Client: An aspartate on a strand of my target, the replication restart DNA helicase PriA, meets both chains of my antibody Fv.

The target sequence is: MKHCQWCDKQFKTDITYQIYCSPECRDMSTKEKIAARYIISRRQKRKGKDRNCKSCKEPLSIYNDETLCVKCNVNPSDVAKALKEIKDNLK

The starting Fv is: VH: QVQLVESGGGVVRPGRSLRLSCAASGFTLIFFRMNWVRQAPGKGLEWVAYIRPFLGVAYYRDSVKGRFTISRDDSKNTLYLQMNSLRTEDTAVYYCARSIEIPLSDSYSHYYMDVWGLGTTVTVSS VL: DIVMTQSPLSLSVTPGEPASISCRSSQSLLYSDGKNALDWYLQKPGHSPQLLIYLASNRASGVPDRFSGSGSGTEYTLKISRVEAEDVGVYYCMQSFYPPYTFGQGTKLEIK

Backbone model:
Amino acid sequence: MKHCQWCDKQFKTDITYQIYCSPECRDMSTKEKIAARYIISRRQKRKGKDRNCKSCKEPLSIYNDETLCVKCNVNPSDVAKALKEIKDNLK
Amino acid sequence: QVQLVESGGGVVRPGRSLRLSCAASGFTLIFFRMNWVRQAPGKGLEWVAYIRPFLGVAYYRDSVKGRFTISRDDSKNTLYLQMNSLRTEDTAVYYCARSIEIPLSDSYSHYYMDVWGLGTTVTVSS
Amino acid sequence: DIVMTQSPLSLSVTPGEPASISCRSSQSLLYSDGKNALDWYLQKPGHSPQLLIYLASNRASGVPDRFSGSGSGTEYTLKISRVEAEDVGVYYCMQSFYPPYTFGQGTKLEIK
């Protein structure tokens, strides 16, 4: 028994490398990853000790000078525009 | 300063519709799995639905599937719950909640709700 | 659906004394890596729920040491080593092993 990495439902498989319960879940997971990569971009460098985002507590990149990670420190309108662009390209 | 504030609750008759809003501040909700959880008067908590980050694919408990739609306005950083064909058993305080992802072995994740809104009350009665 | 059963449903505790709340699931919540898909929430009177414990045993940020979680598989326990007045409220366990995600009935903790 495995958990589908997309829909979280349990499923049976004899194939050890299978991580999705269906081709549809795999396809959606792939599209989500492509959209995520398009939206999440990084430009600033920072050197120093490890730090965590004050909002979501995830580790901050050593290139990030802010107190918030990219996910927590972007203008929602800019992210929404970028998401619309990639949705149009994903069909 | 992370905060979630729900609004849009009210009193309606069965069969009517309501749209709940959840305004997020201190984070960009597009990056997170977001949930609606409800609590009937004098009862416990009941998970209703979630929406995935980015492309916004949604999942619902069976009792609301086909009647409720979770969505978001990405430019306003606001989550919505459109509730159609309301029934008396939908009477509850509705909370929105942010999930945090913890990656596990084998590339799947556990999610837990670290930030909850203040709640908004929906009453469905004749 | 995974049914979550809490006991007791109500608990009255003298300040400074320990408290223990049990949660049982109708199915195992154990992930293949040994972690458990069980979280605990507290709802104080007049407030929205707040996270206490995630993955059965990890305290959320800002949660005092007197709270601890344990258990595996189908049985889980939340313990408060010394109850304080601010601990009053309803405690919920929740599974997020697979949808629909489900909560226990809640355990109301009161001060004697």

Consultant: That is D8, which forms a salt bridge with H:R33 and hydrogen bonds with H:Y50 and L:Y101. H: and L: mark the heavy and light chains, each numbered sequentially, and unprefixed residues belong to the target. All the structures and binding outcomes we discuss are computed, not measured.

Client: What happens with E to R at position H:101 and Y to D at L:98?

Consultant: This candidate outperforms the start in silico and becomes the running best. At L:98, a ring resting against Q10 gives way to an aspartate that hydrogen-bonds to the Q10 backbone, plausibly a more precise anchor. H:101 has no stable target contact before or after, but may still contribute.

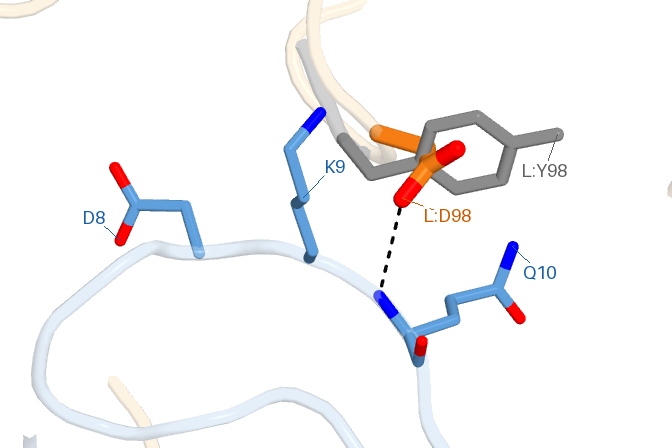
Y to D at L:98 beside D8, K9 and Q10, with the old side chain gray, the new one orange and target residues blue. Here and below, any dashes link polar atoms that lie close in one sampled model; the text follows the consensus of the predictions, so the two can differ.

Client: And R to K at H:33 with P to F at L:99?

Consultant: The pair is predicted to be advantageous, and both carry forward. Lysine keeps the salt bridge to D8. Phenylalanine lies against D8 and K9 as proline does, but adds a backbone-to-backbone hydrogen bond with D8. Proline lacks an amide hydrogen to donate, which may explain the gain, though neither mutation is isolated.

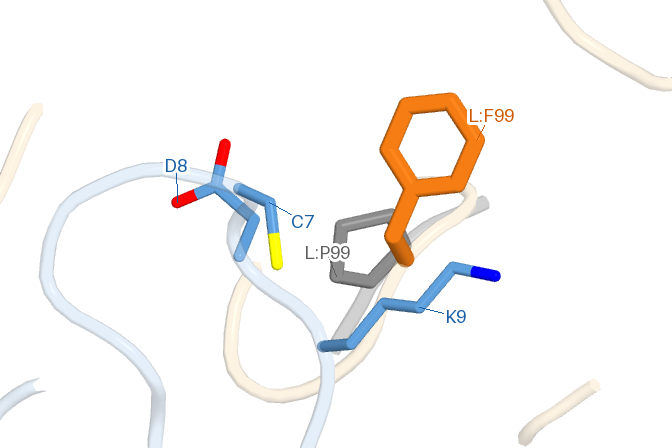
P to F at L:99, with target C7, D8 and K9.

Client: What about D to Y at L:98 and F to P at L:99?

Consultant: That underperforms the running best in silico. Both restored residues touch D8, but their predecessors' hydrogen bonds to Q10 and D8 disappear, as does the bond from H:Y50 to D8. Simple contact seems a poor substitute for polar pairing along this strand.

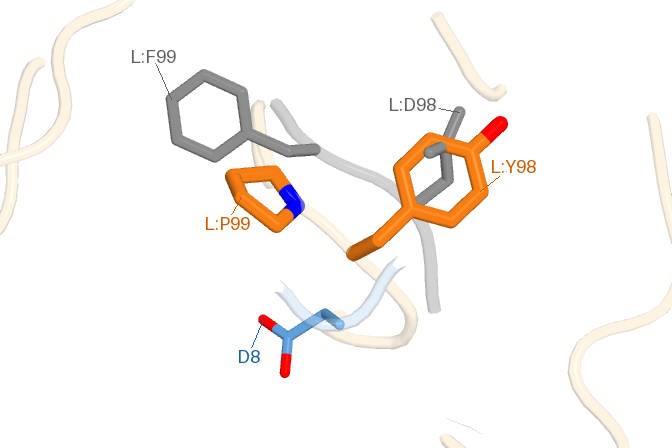
D to Y at L:98 and F to P at L:99, beside target D8.

Client: How do Y to A at H:59 and S to V at H:109 fare?

Consultant: They are predicted to be tolerated, with essentially no change, so the running best stays. Alanine gives up the tyrosine's hydrogen bond to W6 and contact with C7, suggesting these are dispensable here. H:109 bonds to Q5 through its backbone, which valine still does.

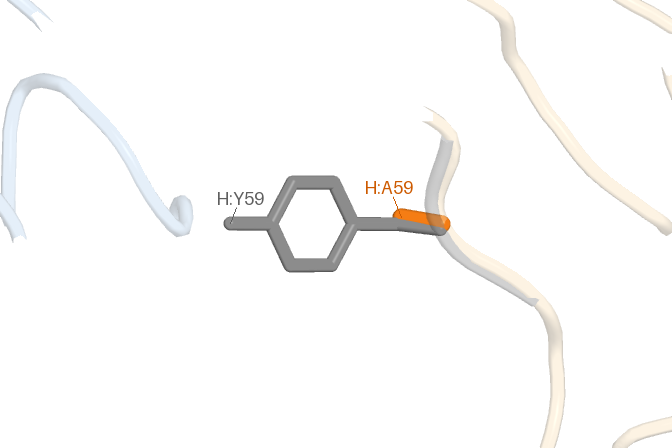
Y to A at H:59, with no target residue near enough to draw.

Client: Suppose we take L to W at H:55 and S to H at H:107.

Consultant: The candidate underperforms in silico. Leucine sits against K31, E32 and A35 on a target helix. Tryptophan bonds to the K31 backbone and reaches I86 and L90, but leaves E32. H:107 only grazes Q5 and I19 either way. The contacts offer no clear cause, and a wider reach brings no net benefit.

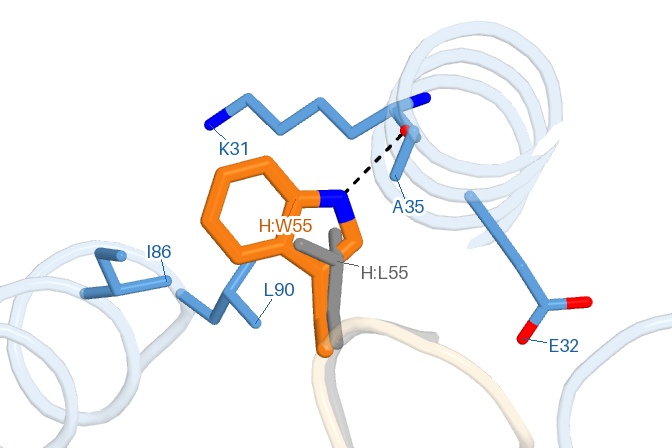
L to W at H:55 among target K31, E32, A35, I86 and L90.

Client: What of Y to G at H:108 with D to E at L:98?

Consultant: Together they are predicted to be damaging. Glycine bonds to Q5 through its backbone but loses the ring's packing against Q5 and I19. Glutamate still bonds to Q10, though no longer to its backbone, perhaps because it is too long. Either loss could matter.

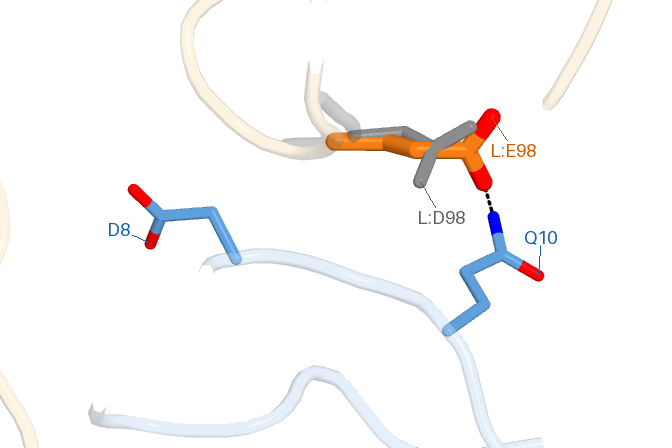
D to E at L:98, with target D8 and Q10.

Client: And L to I at H:55 with F to P at L:99?

Consultant: This underperforms by a wide margin in silico. Isoleucine, branching closer to the backbone, keeps K31 and E32 but misses A35. Proline again removes the backbone bond with D8. Disturbing the helix and strand contacts together may account for the large drop.

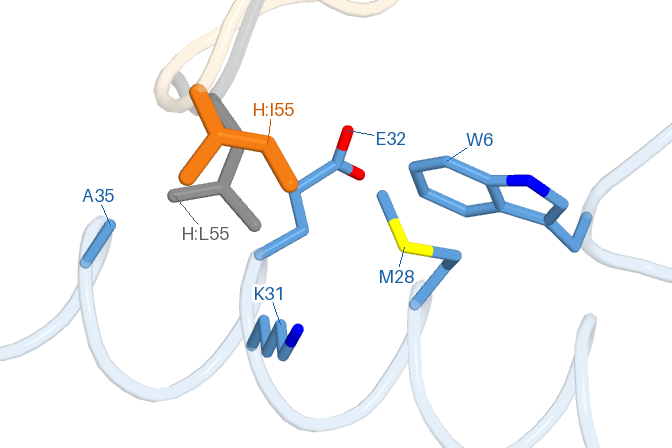
L to I at H:55, with target W6, M28, K31, E32 and A35.

Client: How about Y to N at H:50 and Y to F at L:31?

Consultant: They are predicted to be severely damaging. H:Y50 both touches and hydrogen-bonds to D8, whereas the shorter asparagine makes no lasting target contact. L:31 still meets the target histidine H3 without its hydroxyl, so H:50 is the likelier cause.

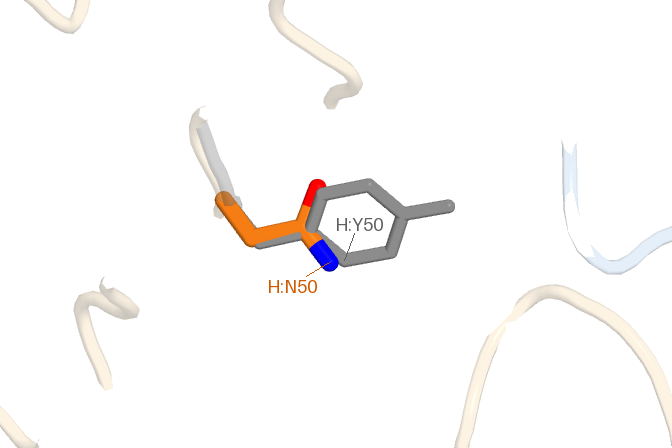
Y to N at H:50, with no target residue close enough to show.

Client: What do Y to I at H:59 and D to K at H:106 do?

Consultant: In silico, the candidate underperforms badly. Isoleucine loses W6 and C7, and lysine loses the aspartate's faint touch on I19. Since alanine at H:59 sheds the same contacts in a tolerated candidate, I suspect the charge reversal or isoleucine's shape, but the contacts cannot decide.

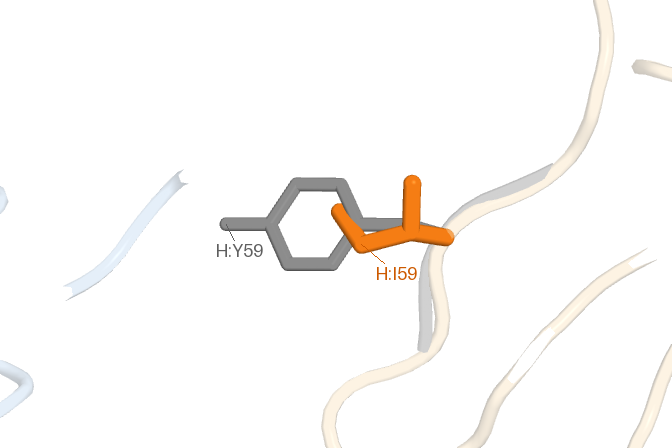
Y to I at H:59, with no target residue within drawing range.

Client: Consider R to M at H:52 and V to D at H:57.

Consultant: That is predicted to be highly damaging, and no reliable bound arrangement emerges. In the running best, both residues lie against W6, and the arginine forms a salt bridge with E32. Removing that positive charge while placing an acid by the tryptophan ring probably suits neither partner.

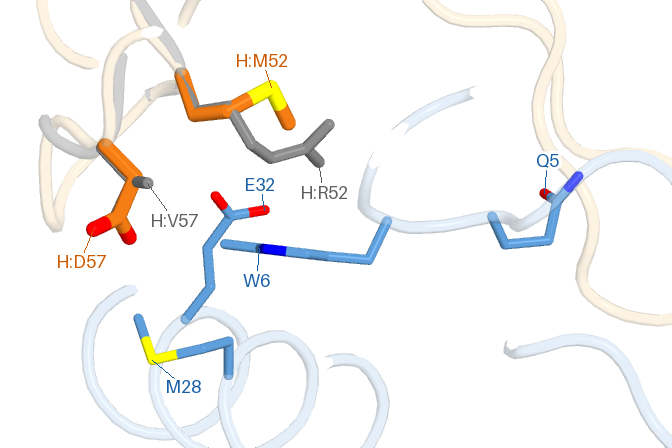
R to M at H:52 and V to D at H:57, overlaid on the earlier pose with target Q5, W6, M28 and E32.

Client: And S to G at H:107 with F to Y at L:99?

Consultant: It underperforms sharply in silico. Tyrosine keeps the backbone bond with D8 and the packing against D8 and K9, while glycine brushes Q5 and I19 as serine does. The binder shifts and L:F97 loses K2, but the contacts at the mutated positions do not explain so large a drop.

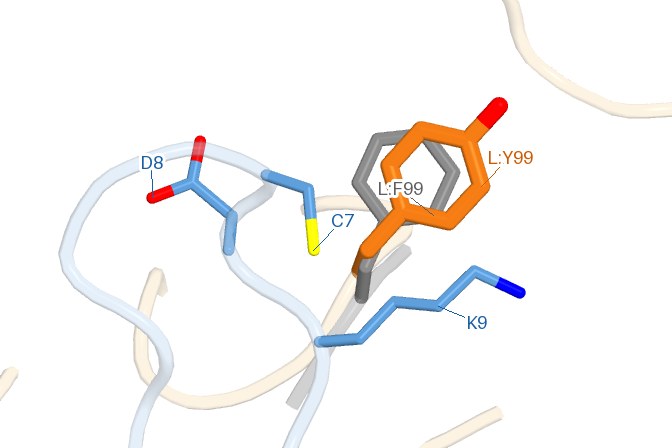
F to Y at L:99 beside target C7, D8 and K9.

Client: What follows from Y to R at H:108 and D to N at L:98?

Consultant: The combination is predicted to be damaging. Arginine trades Q5 and I19 for contact with H3 and a salt bridge to D8. Asparagine bonds to H3 instead of Q10, and H:Y50 loses its hold on D8. The new salt bridge apparently cannot make up for the disrupted hydrogen bonds.

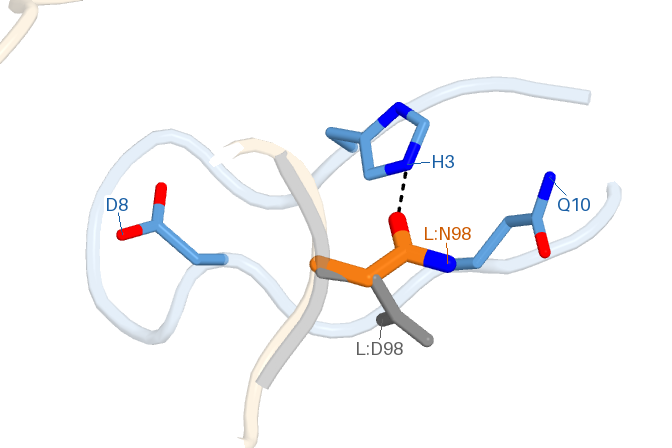
D to N at L:98, with target H3, D8 and Q10.

Client: How about R to K at H:101 and Y to Q at H:108?

Consultant: This candidate outperforms the running best in silico and replaces it. Glutamine lies against Q5 and I19 as tyrosine does, so those contacts need no ring. H:101 still has no settled target partner. Elsewhere, H:I30 gains I39, while H:P53 and H:Y59 lose packing against E32 and C7, respectively. None of this clearly explains the gain.

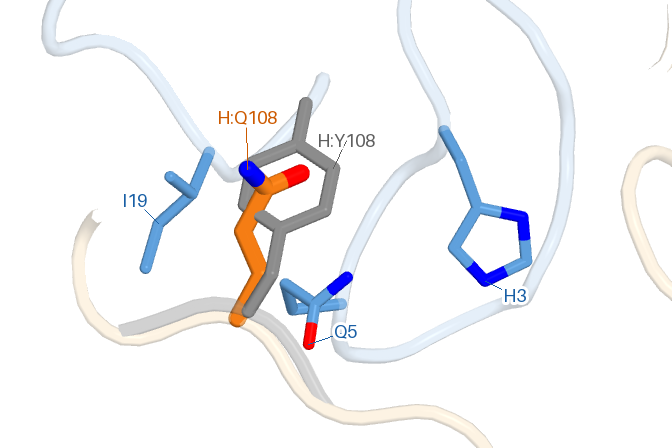
Y to Q at H:108, with target H3, Q5 and I19.

Client: What about Q to Y at L:27 and F to W at L:99?

Consultant: The pair underperforms the new running best in silico. Tryptophan preserves the interactions with D8 and K9. Tyrosine, however, only skims Q10, where glutamine makes a hydrogen bond, and L:F97 also loses Q10. That may be the cost, although tryptophan's bulk could contribute.

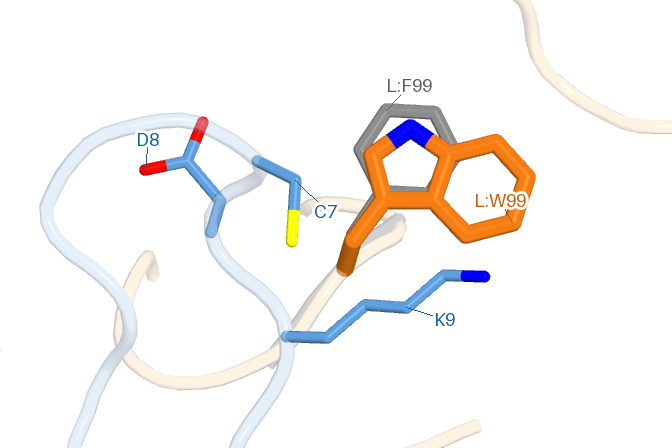
F to W at L:99 next to target C7, D8 and K9.

Client: And Q to Y at H:108 with F to P at L:99?

Consultant: These reversions are predicted to be strongly damaging. Tyrosine now meets H3 instead of Q5 and I19, and proline forfeits the backbone bond with D8. The bonds from H:S109 to Q5 and L:Q27 to Q10 also vanish, suggesting a disturbance that spreads across loops.

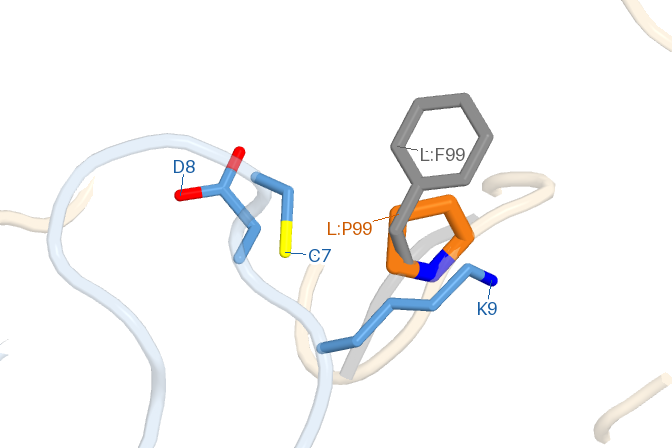
F to P at L:99, with target C7, D8 and K9.

Client: How do P to N at H:53 and L to M at H:55 compare?

Consultant: They underperform heavily in silico, leaving no trustworthy pose from which to read contacts. In the running best, proline hardly reaches E32, while leucine fits against K31, E32 and A35. Proline may hold the loop in shape, and both replacements are more flexible.

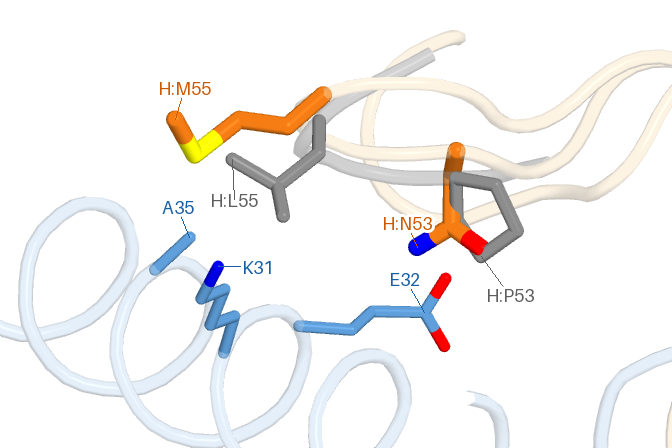
P to N at H:53 and L to M at H:55, overlaid on the earlier pose with target K31, E32 and A35.

Client: What happens with F to R at H:54 and F to G at L:99?

Consultant: They are predicted to be very damaging, and the binder cannot be placed with confidence. H:F54 ordinarily covers E32, A36 and I39, and L:F99 lies along D8 and K9. Arginine probably suits the partly hydrophobic helix patch poorly, while glycine leaves no side chain to pack.

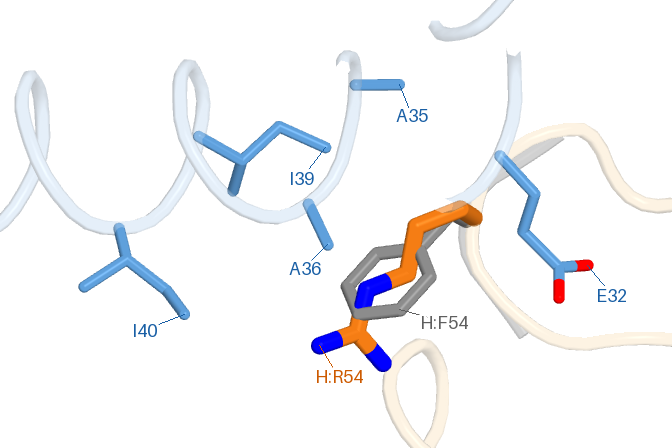
F to R at H:54, with target E32, A35, A36, I39 and I40.

Client: Which design comes out best overall?

Consultant: The one carrying H:K33, H:K101, H:Q108, L:D98 and L:F99. It far outperforms the start in silico, with moderate confidence in its modelled interface.

Its sequence is: VH: QVQLVESGGGVVRPGRSLRLSCAASGFTLIFFKMNWVRQAPGKGLEWVAYIRPFLGVAYYRDSVKGRFTISRDDSKNTLYLQMNSLRTEDTAVYYCARSIKIPLSDSQSHYYMDVWGLGTTVTVSS VL: DIVMTQSPLSLSVTPGEPASISCRSSQSLLYSDGKNALDWYLQKPGHSPQLLIYLASNRASGVPDRFSGSGSGTEYTLKISRVEAEDVGVYYCMQSFDFPYTFGQGTKLEIK

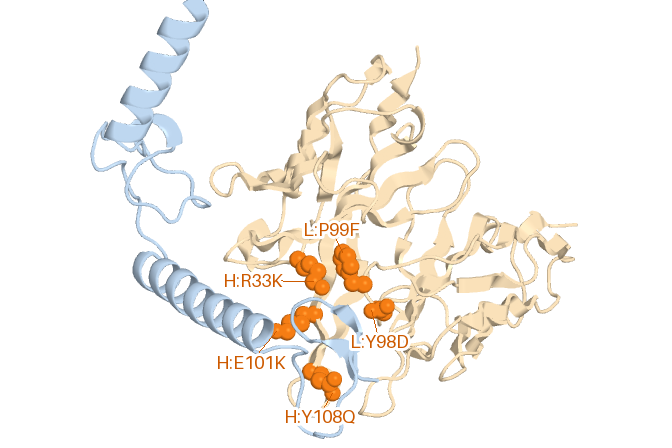
The whole final complex, with the target pale blue, the binder pale orange and side chains that differ from the start as orange spheres.

Client: So what does this target want from a binder?

Consultant: The predictions favor surrounding D8 with a positive charge at H:33 and hydrogen-bonding tyrosines at H:50 and L:101. Along that strand, they favor phenylalanine at L:99, with its backbone free to bond, and aspartate at L:98 and glutamine at L:27 to engage Q10. By W6 and the helix, they favor arginine at H:52 to pair with E32, proline at H:53, and the hydrophobic H:F54, H:L55 and H:V57. Glutamine suits H:108, beside Q5 and I19.

Because the mutations come in pairs, individual preferences remain inferences. Still, the predictions argue against proline, glycine or larger rings at L:99, a short side chain at H:50, reshaping the leucine at H:55, and charges at H:54 or H:57.